# Side-chain recognition between an antibody Fv and a Tlde1 domain

The target is a bacterial Tlde1 domain-containing protein.

Target sequence: MSWQYAQATGELYFNGEFVATGYSGKAEDTNKPKMQHMKNLGPIPRGEYKIHEPRRSPRTGPYVLPLSPVGHGAWNRTDFQIHGDSIKNSGTASSGCIIPPRNICKKIWGSGERKLIVIEKFD

Starting Fv, numbered sequentially along each chain: VH: EVKLEESGAELVRPGASVTLSCAASGYTFTGHAIHWVKQPPVGGLEWIGTLYPVIDLTAYNQNFKGRATLTADKSSSTAYMELRSLTSEDSAVYYCTRRSFKLSGNKLTISLDYWGQGTSVTVSS VL: DIQMTQSPSSLSASLGGKVTITCQSSQDIRNRVGWYQHKPGKGPRLLIHYSSNLQPDIPSRFSGSGSGRDYSFSISNLEPEDTATYYCLQMLRNTETFGAGTKLELK

A model of the two together, with the target as the first chain:
Amino acid sequence: MSWQYAQATGELYFNGEFVATGYSGKAEDTNKPKMQHMKNLGPIPRGEYKIHEPRRSPRTGPYVLPLSPVGHGAWNRTDFQIHGDSIKNSGTASSGCIIPPRNICKKIWGSGERKLIVIEKFD
Amino acid sequence: EVKLEESGAELVRPGASVTLSCAASGYTFTGHAIHWVKQPPVGGLEWIGTLYPVIDLTAYNQNFKGRATLTADKSSSTAYMELRSLTSEDSAVYYCTRRSFKLSGNKLTISLDYWGQGTSVTVSS
Amino acid sequence: DIQMTQSPSSLSASLGGKVTITCQSSQDIRNRVGWYQHKPGKGPRLLIHYSSNLQPDIPSRFSGSGSGRDYSFSISNLEPEDTATYYCLQMLRNTETFGAGTKLELK
């Protein structure tokens, strides 16, 4: 069982069920798998992540899910999260985090599943 | 063996509501979404909606929004559909079905692999 | 909403023959299509998922193909039990759409 996120499309699945479309990355590098190595620009790198307890972040919002890489180096990038979009500047909240529609972070944590698999895109 | 056992036939009056049940066995109920499908006496199959119980995720066909409510009792592995404000056009057989998936590399395959036997609903004036 | 245009609405064919049913979607559905057989008095039966993947225990005379917006389903070596209504179903995202159905009768 896991959550799945596709870099190229922003699709988020739970155990194969489509849940929402979000985004990861910034500006023209948003949802660009080839840019995953670019800190603060490219999408969250492919690989497995552990989903950690929700926390409040003044910068990224009231319900943020920290992520840690499992079994990969994430191109030495750090500080990955799942968090809501910016109210002021919708579509600009990500600098390599996963940004789903609002209230999806609560569904992720409430699922009890702590594994996230990031892939390039689904076939 | 996976089974979806649906409730018995219903005879109801226009304007009433009905609640249909779908008891699941032979698999982990919370690991799959449940879909509901209408088979009218004339015409083709129509998707009503989906419930994924563990994340309380719902989606509805716009034709049924506001009239259909999907719920589940996780402890009894039973899904429910309430259909309100019934008219003669709601006379149909209603199926519950299980969504299944497999992820192999980047290939995500999904399907409705097990179906209930159907519940006949007759709305008569 | 994603529309599914299924053709033809009905078919009549001979035993041992072959038929082909098509579905065209209003947008690219990336092979998220299944084909279902429905007989009176029974629940629908999944035959093919992901455009071309045959379910276990379904005879190989059933097949599917397609990509993008255009999908096909075929039955070869038709047998009497193949008399049924056949549906495509798109499952791309959170909403789902059946085709209108194709009623198949054998002569």
């Amino acid at each position: 069982m896991s959550w799945q996120y596709a870099q190229a499309t922003g699709e988020l699945y739970f155990n194969g069920e489509f849940v929402a479309t979000g985004y990861s990355g910034k500006a023209e590098d948003t949802n660009k798998p080839k840019m995953q190595h670019m800190k603060n620009l490219g999408p969250i790198p492919r690989g497995e992540y552990k989903i950690h307890e929700p926390r409040r972040s003044p910068r990224t919002g009231p319900y943020v899910l920290p992520l840690s890489p499992v079994g990969h180096g994430a191109w030495n990038r750090t500080d990955f999260q799942i968090h809501g979009d910016s109210i002021k500047n919708s579509g600009t909240a990500s600098s390599g985090c996963i940004i789903p529609p609002r209230n999806i972070c609560k569904k992720i944590w409430g699922s009890g599943e702590r594994k996230l698999i990031v892939i390039e895109k689904f076939d | 063996e996976v089974k979806l056992e649906e409730s018995g036939a219903e005879l109801v009056r226009p304007g009433a509501s009905v609640t249909l049940s779908c008891a699941a066995s032979g698999y982990t109920f919370t690991g799959h979404a449940i879909h509901w499908v209408k088979q009218p006496p004339v015409g083709g199959l129509e998707w009503i909606g989906t419930l994924y119980p563990v994340i309380d995720l719902t989606a509805y066909n716009q034709n049924f929004k506001g009239r259909a409510t999907l719920t589940a009792d996780k402890s009894s592995s039973t899904a429910y559909m309430e259909l309100r404000s019934l008219t003669s056009e709601d006379s149909a057989v209603y199926y519950c079905t299980r969504r299944s998936f497999k992820l192999s590399g980047n290939k995500l395959t999904i399907s409705l692999d097990y179906w209930g036997q159907g519940t006949s609903v007759t709305v008569s004036s | 909403d994603i529309q599914m245009t299924q053709s033809p609405s009905s078919l009549s064919a001979s035993l041992g023959g072959k038929v082909t049913i098509t579905c065209q979607s209003s947008q690219d559905i990336r092979n998220r299509v299944g084909w279902y057989q429905h007989k009176p008095g029974k629940g629908p039966r999944l035959l093919i998922h992901y455009s071309s993947n045959l379910q276990p225990d379904i005879p190989s005379r059933f097949s599917g193909s397609g990509s993008g917006r255009d999908y096909s389903f075929s039955i070869s070596n038709l047998e009497p039990e193949d008399t049924a209504t056949y549906y495509c179903l798109q499952m791309l995202r959170n909403t789902e759409t059946f085709g209108a159905g194709t009623k198949l009768e054998l002569k």

All structures and binding effects described here are computational predictions, not measurements.

## 1. VH T50I/L57E with VL N94L

Against the starting sequence, this mutant is predicted to bind far worse. Originally, VH Leu57 rests on target Val19, VL Asn94 lies against target Phe18, and VH Thr50 grazes target Glu17. The mutant cannot be placed reliably on the target, so its contacts are unknown. Putting a carboxylate beside a hydrophobic valine is one plausible cost.

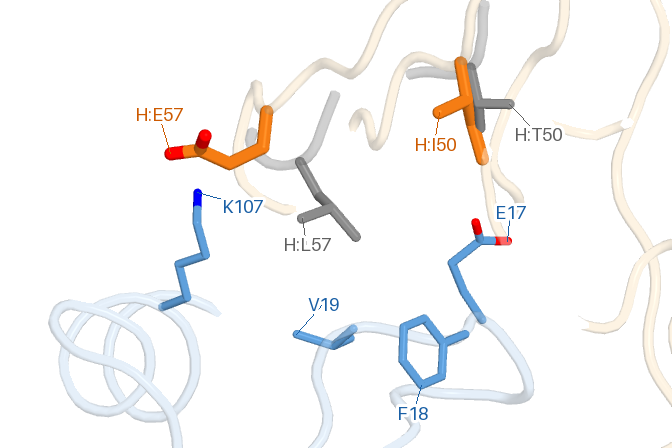
VH L57E/T50I is overlaid on the earlier pose near target Glu17, Phe18, Val19 and Lys107, with old side chains gray, new ones orange and target residues blue. Throughout, dashed lines are the polar contacts of just the one model drawn; the text follows the consensus of the predictions, so the two can differ.

## 2. VH Y52K/I55G with VL R30K

Modeling suggests that these substitutions greatly loosen binding relative to the parent sequence, the best design so far. In the parent's CDR-H2, VH Tyr52 lies against target Phe14 and Glu17 and hydrogen-bonds to Asn15, while VH Ile55 fits against target Trp3, Phe14 and Ser111. VL Arg30 forms a salt bridge with target Glu11. No dependable complex emerges for the mutant, but glycine cannot supply isoleucine's nonpolar surface, which may contribute to the loss.

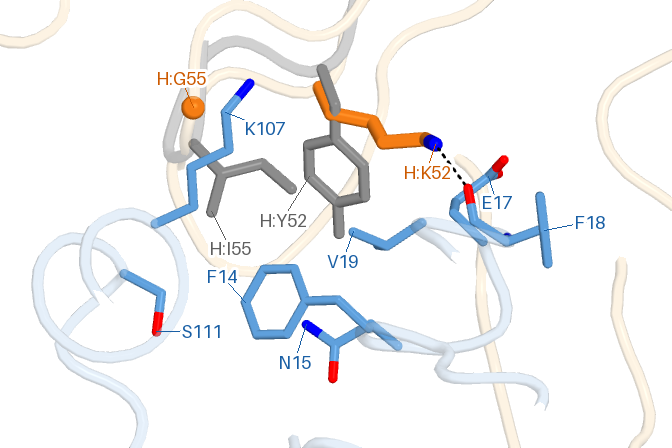
VH Y52K/I55G is shown with target residues including Phe14, Asn15, Glu17 and Ser111.

## 3. VH R99Y/L103T with VL Y50V

For this mutant, predicted affinity holds about steady, and the parent sequence is kept. In CDR-H3, VH Tyr99 gives up the arginine's salt bridge to target Glu17, but packs against Gly16 and Glu17 and hydrogen-bonds to the Gly16 backbone. VH Thr103 retains target Phe122 while losing Gln4, and VL Val50 loses the tyrosine's bond to the target Asp123 backbone. Either the gains offset the losses or the lost contacts matter little.

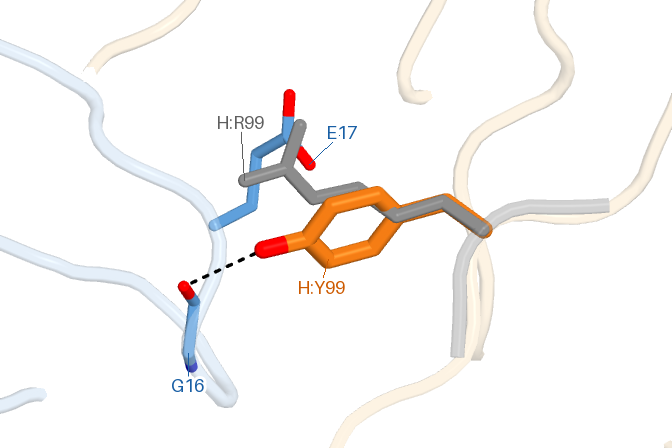
VH R99Y is shown beside target Gly16 and Glu17.

## 4. VH V54W/I110L with VL R93S

The computed verdict on binding is a severe worsening. In the parent sequence, VH Val54 touches target Phe14, VH Ile110 skims target Gly16, and VL Arg93 lies against target Phe18. The mutant has no trustworthy pose to explain the result. Tryptophan may be too bulky for the valine's place, and serine too short to stand in for arginine.

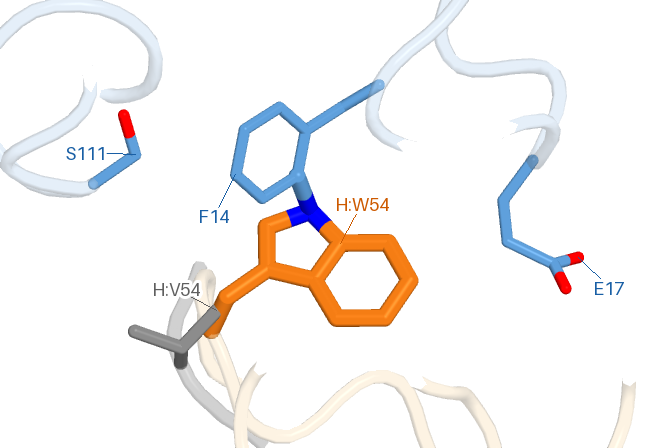
VH V54W is shown with target Phe14, Glu17 and Ser111.

## 5. VH F101Y/L103I with VL L92F

With these substitutions, interaction with the target is expected to be favored. VH Tyr101 preserves the phenylalanine's packing against target Asn15 and Gly16 and adds a hydrogen bond to Asn15. VH Ile103 meets target Gln4 and Phe122, as leucine does. VL Phe92 makes no lasting contact, where leucine just reaches target Tyr13.

Elsewhere, VH Ile55 gains packing against target Lys107, and VL Tyr50 loses its bond to target Asp123. A hydroxyl offered to a polar loop is a reasonable source of the gain, although it is not tested alone. All three substitutions pass into the new parent sequence.

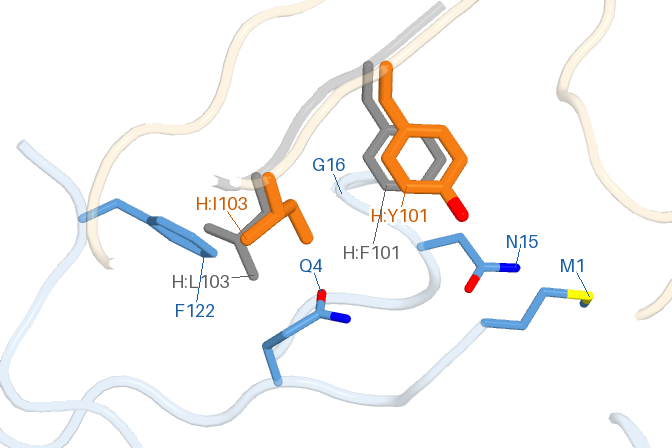
VH F101Y/L103I is shown with target Met1, Gln4, Asn15, Gly16 and Phe122.

## 6. VH I55F/L57P with VL R93S

Compared with the new parent sequence, predicted binding is worse. VH Ile55 contacts target Trp3, Phe14, Lys107 and Ser111, whereas phenylalanine keeps only Phe14, suggesting that a rigid ring fits less well than a branched aliphatic group. VH Pro57 loses target Val19, and the backbone hydrogen bonds from VH positions 55 and 56 to target Lys107 disappear. VL Ser93 gives up both the packing against target Phe18 and the salt bridge that arginine makes with Glu11 in this parent.

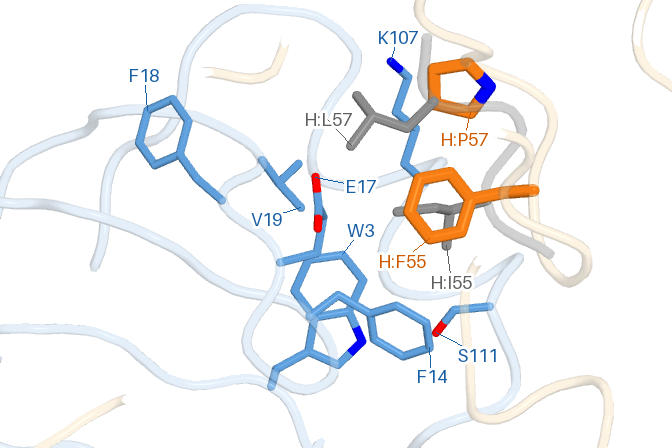
VH I55F/L57P is shown with target residues including Trp3, Phe14, Val19 and Lys107.

## 7. VH Y101F/I103L with VL R32K

The modeled complex suggests that this combination loosens binding. The two VH reversions preserve their packing partners, but VH Phe101 lacks the hydrogen bond to target Asn15. VL Lys32 bonds to the target Asp123 backbone just as arginine does. The result is consistent with a useful tyrosine hydroxyl, though the other two substitutions may also count.

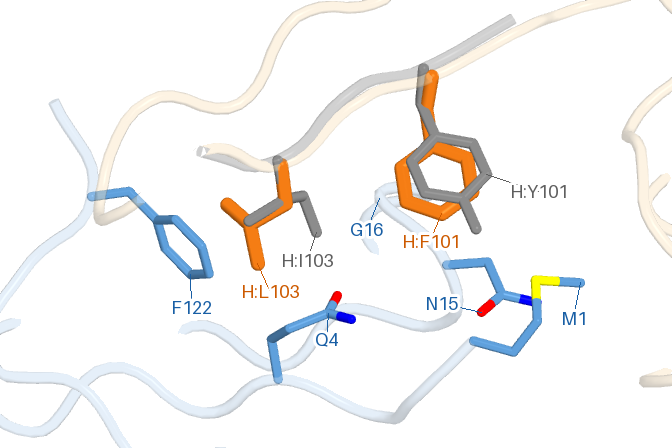
VH Y101F/I103L is shown with target Met1, Gln4, Asn15, Gly16 and Phe122.

## 8. VH A33N/Y101Q/L108Y

For this mutant, computed affinity declines. VH Asn33 in CDR-H1 hydrogen-bonds to target Glu17, which alanine hardly reaches. VH Gln101 bonds to the target Asn15 backbone and shifts its packing to Gly16 and Glu17. VH Tyr108 keeps the leucine's contacts with target Tyr13, Gly16 and Phe122 and adds a bond to the Gly16 backbone, while VH Ile103 loses target Gln4. The added hydrogen bonds may fail to repay the cost of stripping water from polar groups and removing the ring at VH position 101.

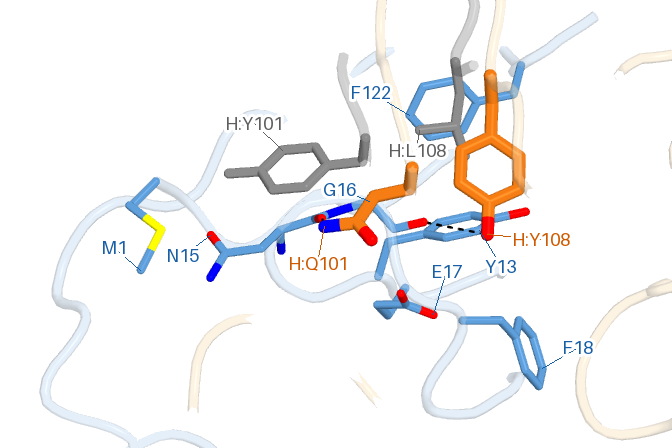
VH Y101Q/L108Y is shown with target residues including Tyr13, Asn15, Gly16 and Phe122.

## 9. VH Y52M/N106H with VL Y50R

The predicted verdict is essentially steady binding, and the parent sequence stays. VH Met52 keeps target Glu17 but loses the tyrosine's contacts with Phe14 and Asn15. VH His106 retains the bond between its backbone and that of target Asp123, and adds packing against Ile119 that may compensate. VL Arg50, like the tyrosine it replaces, only brushes target Asp123.

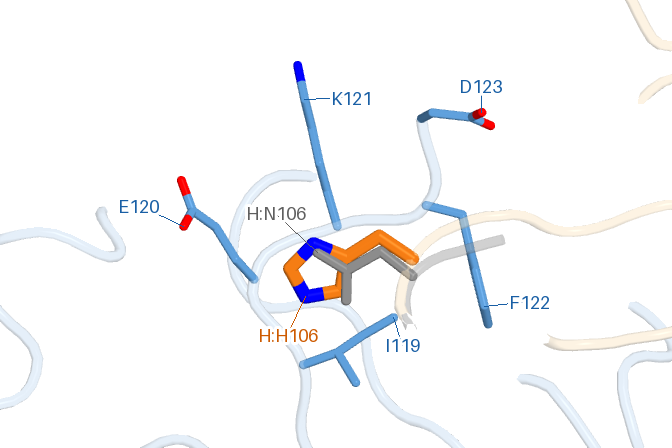
VH N106H is shown beside target residues Ile119 through Asp123.

## 10. VH L57R/N106D with VL R93Q

In this mutant, interaction is expected to be strongly disfavored. VH Arg57 trades nonpolar contact with target Val19 for a bond to the Phe18 backbone, and neighboring VH Asp56 loses its bond to target Lys107. VH Asp106 keeps its backbone bond but brings a negative charge close to target Asp123. VL Gln93 reduces the salt bridge with target Glu11 to a hydrogen bond and leaves Phe18. Poorer packing and poorer charge matching probably combine.

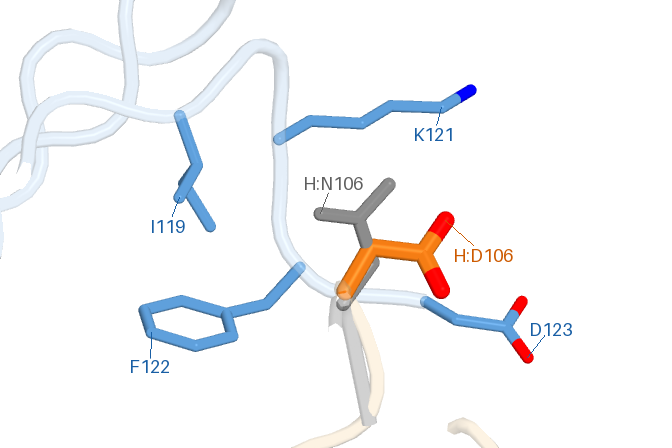
VH N106D is shown with target Ile119, Lys121, Phe122 and Asp123.

## 11. VH Y52I/V54G/I55L

Against the parent sequence, this mutant is predicted to bind better. VH Leu55 spans target Trp3, Phe14, Val19 and Ser111 and keeps the backbone bond to Lys107. Its neighbors shrink: VH Ile52 retains only target Phe14, and VH Gly54 gives up the valine's packing, scarcely reaching target Ser111.

Nearby, the VH Gly31 backbone now bonds to target Asn15. Target Glu17 loses its salbridge-forming partner, VH Arg99, but gains packing from VH Ala33 and a hydrogen bond from VH Tyr101. A less bulky CDR-H2 may let the surrounding loops settle more favorably. The three substitutions are carried forward together.

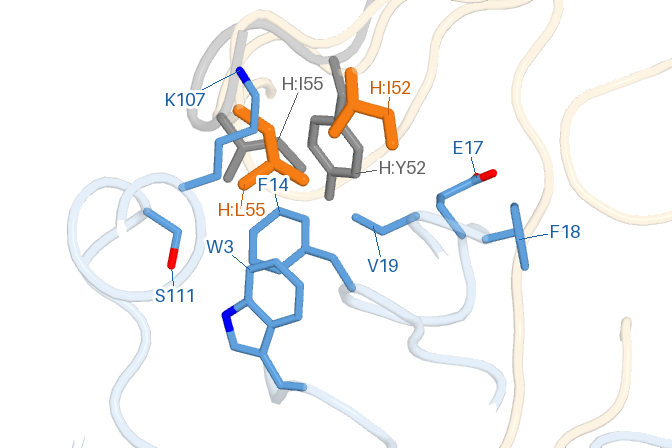
VH Y52I/I55L is shown with target residues including Trp3, Phe14, Val19 and Ser111.

## 12. VH I103L with VL R32Y/R93G

The model suggests that these substitutions sharply loosen binding relative to the updated parent sequence. VH Leu103 touches target Phe122 instead of Gln4. VL Tyr32 loses the arginine's bond to the target Phe122 backbone, and VL Gly93 loses the salt bridge to target Glu11 and most contact with Phe18. CDR-H2 also sheds contacts with target Val19 and Lys107. VH Arg99 regains its salt bridge to target Glu17, apparently too little to compensate.

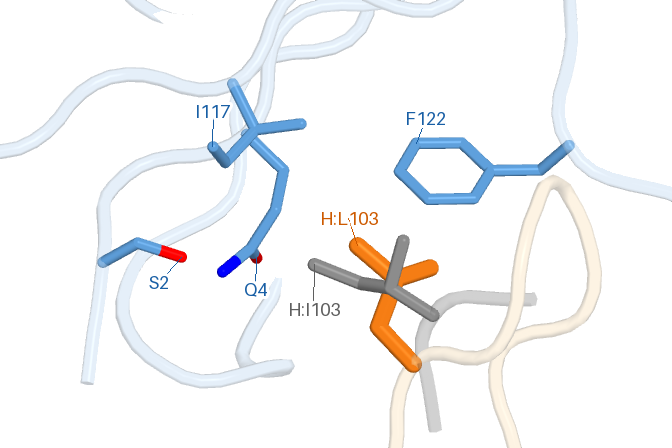
VH I103L is shown with target Ser2, Gln4, Ile117 and Phe122.

## 13. VH R99K with VL R30A/R32D

For this mutant, predicted affinity falls. VH Lys99 forms a salt bridge with target Glu17, which the parent's arginine only grazes. In CDR-L1, however, VL Ala30 loses the salt bridge to target Glu11, and VL Asp32 loses the bond to the target Phe122 backbone. VH Asp56 and VH Leu57 also lose target Lys107 and Val19, respectively. Making CDR-L1 more negative probably suits this acidic part of the target poorly.

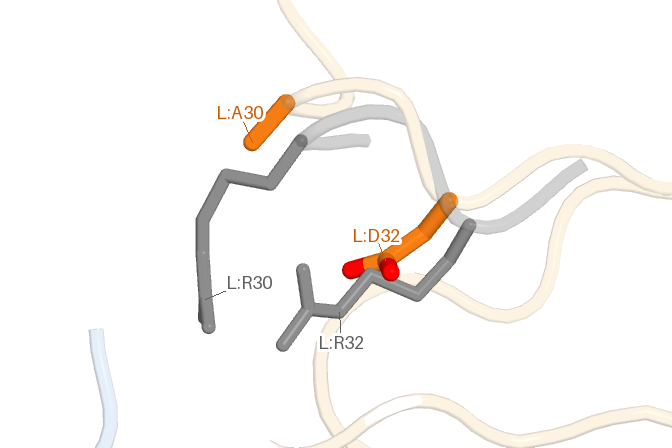
VL R30A/R32D is shown with the old binder overlaid on the new pose and no target residue near enough to draw.

## 14. VH A33L/L57P with VL R93H

The computed verdict is much weaker binding. VH Leu33 touches target Glu17 as alanine does. VH Pro57 loses the leucine's contacts with target Val19 and Lys107, and VH Leu55 loses its hold on both, suggesting that proline distorts the loop. VL His93 stays against target Phe18 but offers Glu11 a hydrogen bond in place of a salt bridge. The parent sequence is retained.

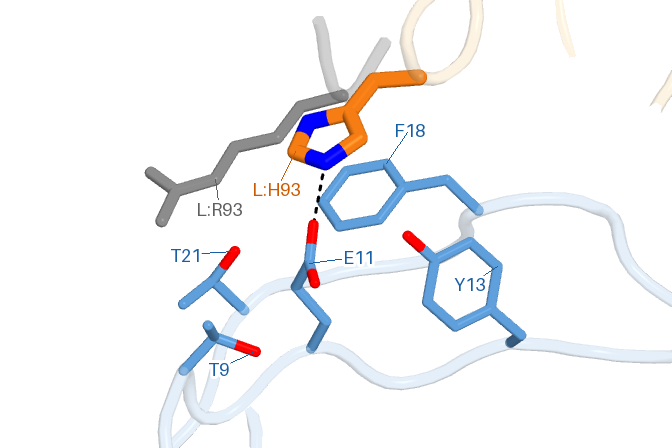
VL R93H is shown with target Thr9, Glu11, Tyr13, Phe18 and Thr21.

## What the target asks of a binder

The best design is mutant 11, which carries VH Y52I/V54G/I55L/F101Y/L103I and VL L92F. It is predicted to bind far better than the starting Fv, with a confidently modeled interface.

Final sequence: VH: EVKLEESGAELVRPGASVTLSCAASGYTFTGHAIHWVKQPPVGGLEWIGTLIPGLDLTAYNQNFKGRATLTADKSSSTAYMELRSLTSEDSAVYYCTRRSYKISGNKLTISLDYWGQGTSVTVSS VL: DIQMTQSPSSLSASLGGKVTITCQSSQDIRNRVGWYQHKPGKGPRLLIHYSSNLQPDIPSRFSGSGSGRDYSFSISNLEPEDTATYYCLQMFRNTETFGAGTKLELK

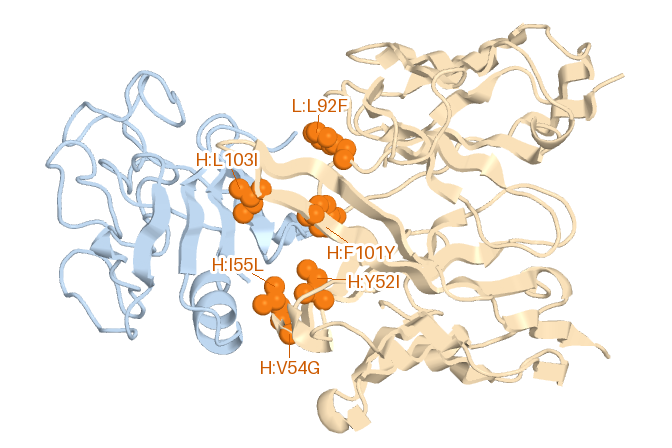
The whole final complex shows the target in pale blue, the binder in pale orange and side chains that differ from the start as orange spheres.

Because substitutions come in groups, preferences at single positions are inferences. In CDR-H2, the predictions favor aliphatic side chains over the target's Trp3, Phe14 and Val19: VH Ile52, VH Leu55 and VH Leu57, with a small residue at VH position 54 and a backbone able to bond to target Lys107. In CDR-H3, they favor a hydrogen-bonding aromatic, VH Tyr101, beside target Asn15 to Glu17, with nonpolar VH Ile103 at target Gln4 and VH Leu108 at target Tyr13 and Phe122.

In the light chain, they favor long, positive side chains. VL Arg30 and VL Arg93 pair with target Glu11, VL Arg93 also lies against target Phe18, and VL Arg32 bonds to the target's C-terminal backbone. VH position 99 and VL position 50 appear more tolerant.

Every mutant that replaces VH Leu57 or one of these three arginines is predicted to bind worse. The models also argue against glycine or phenylalanine at VH position 55, great bulk at VH position 54, acidic groups near target Asp123, and hydrogen bonds gained at the expense of packing.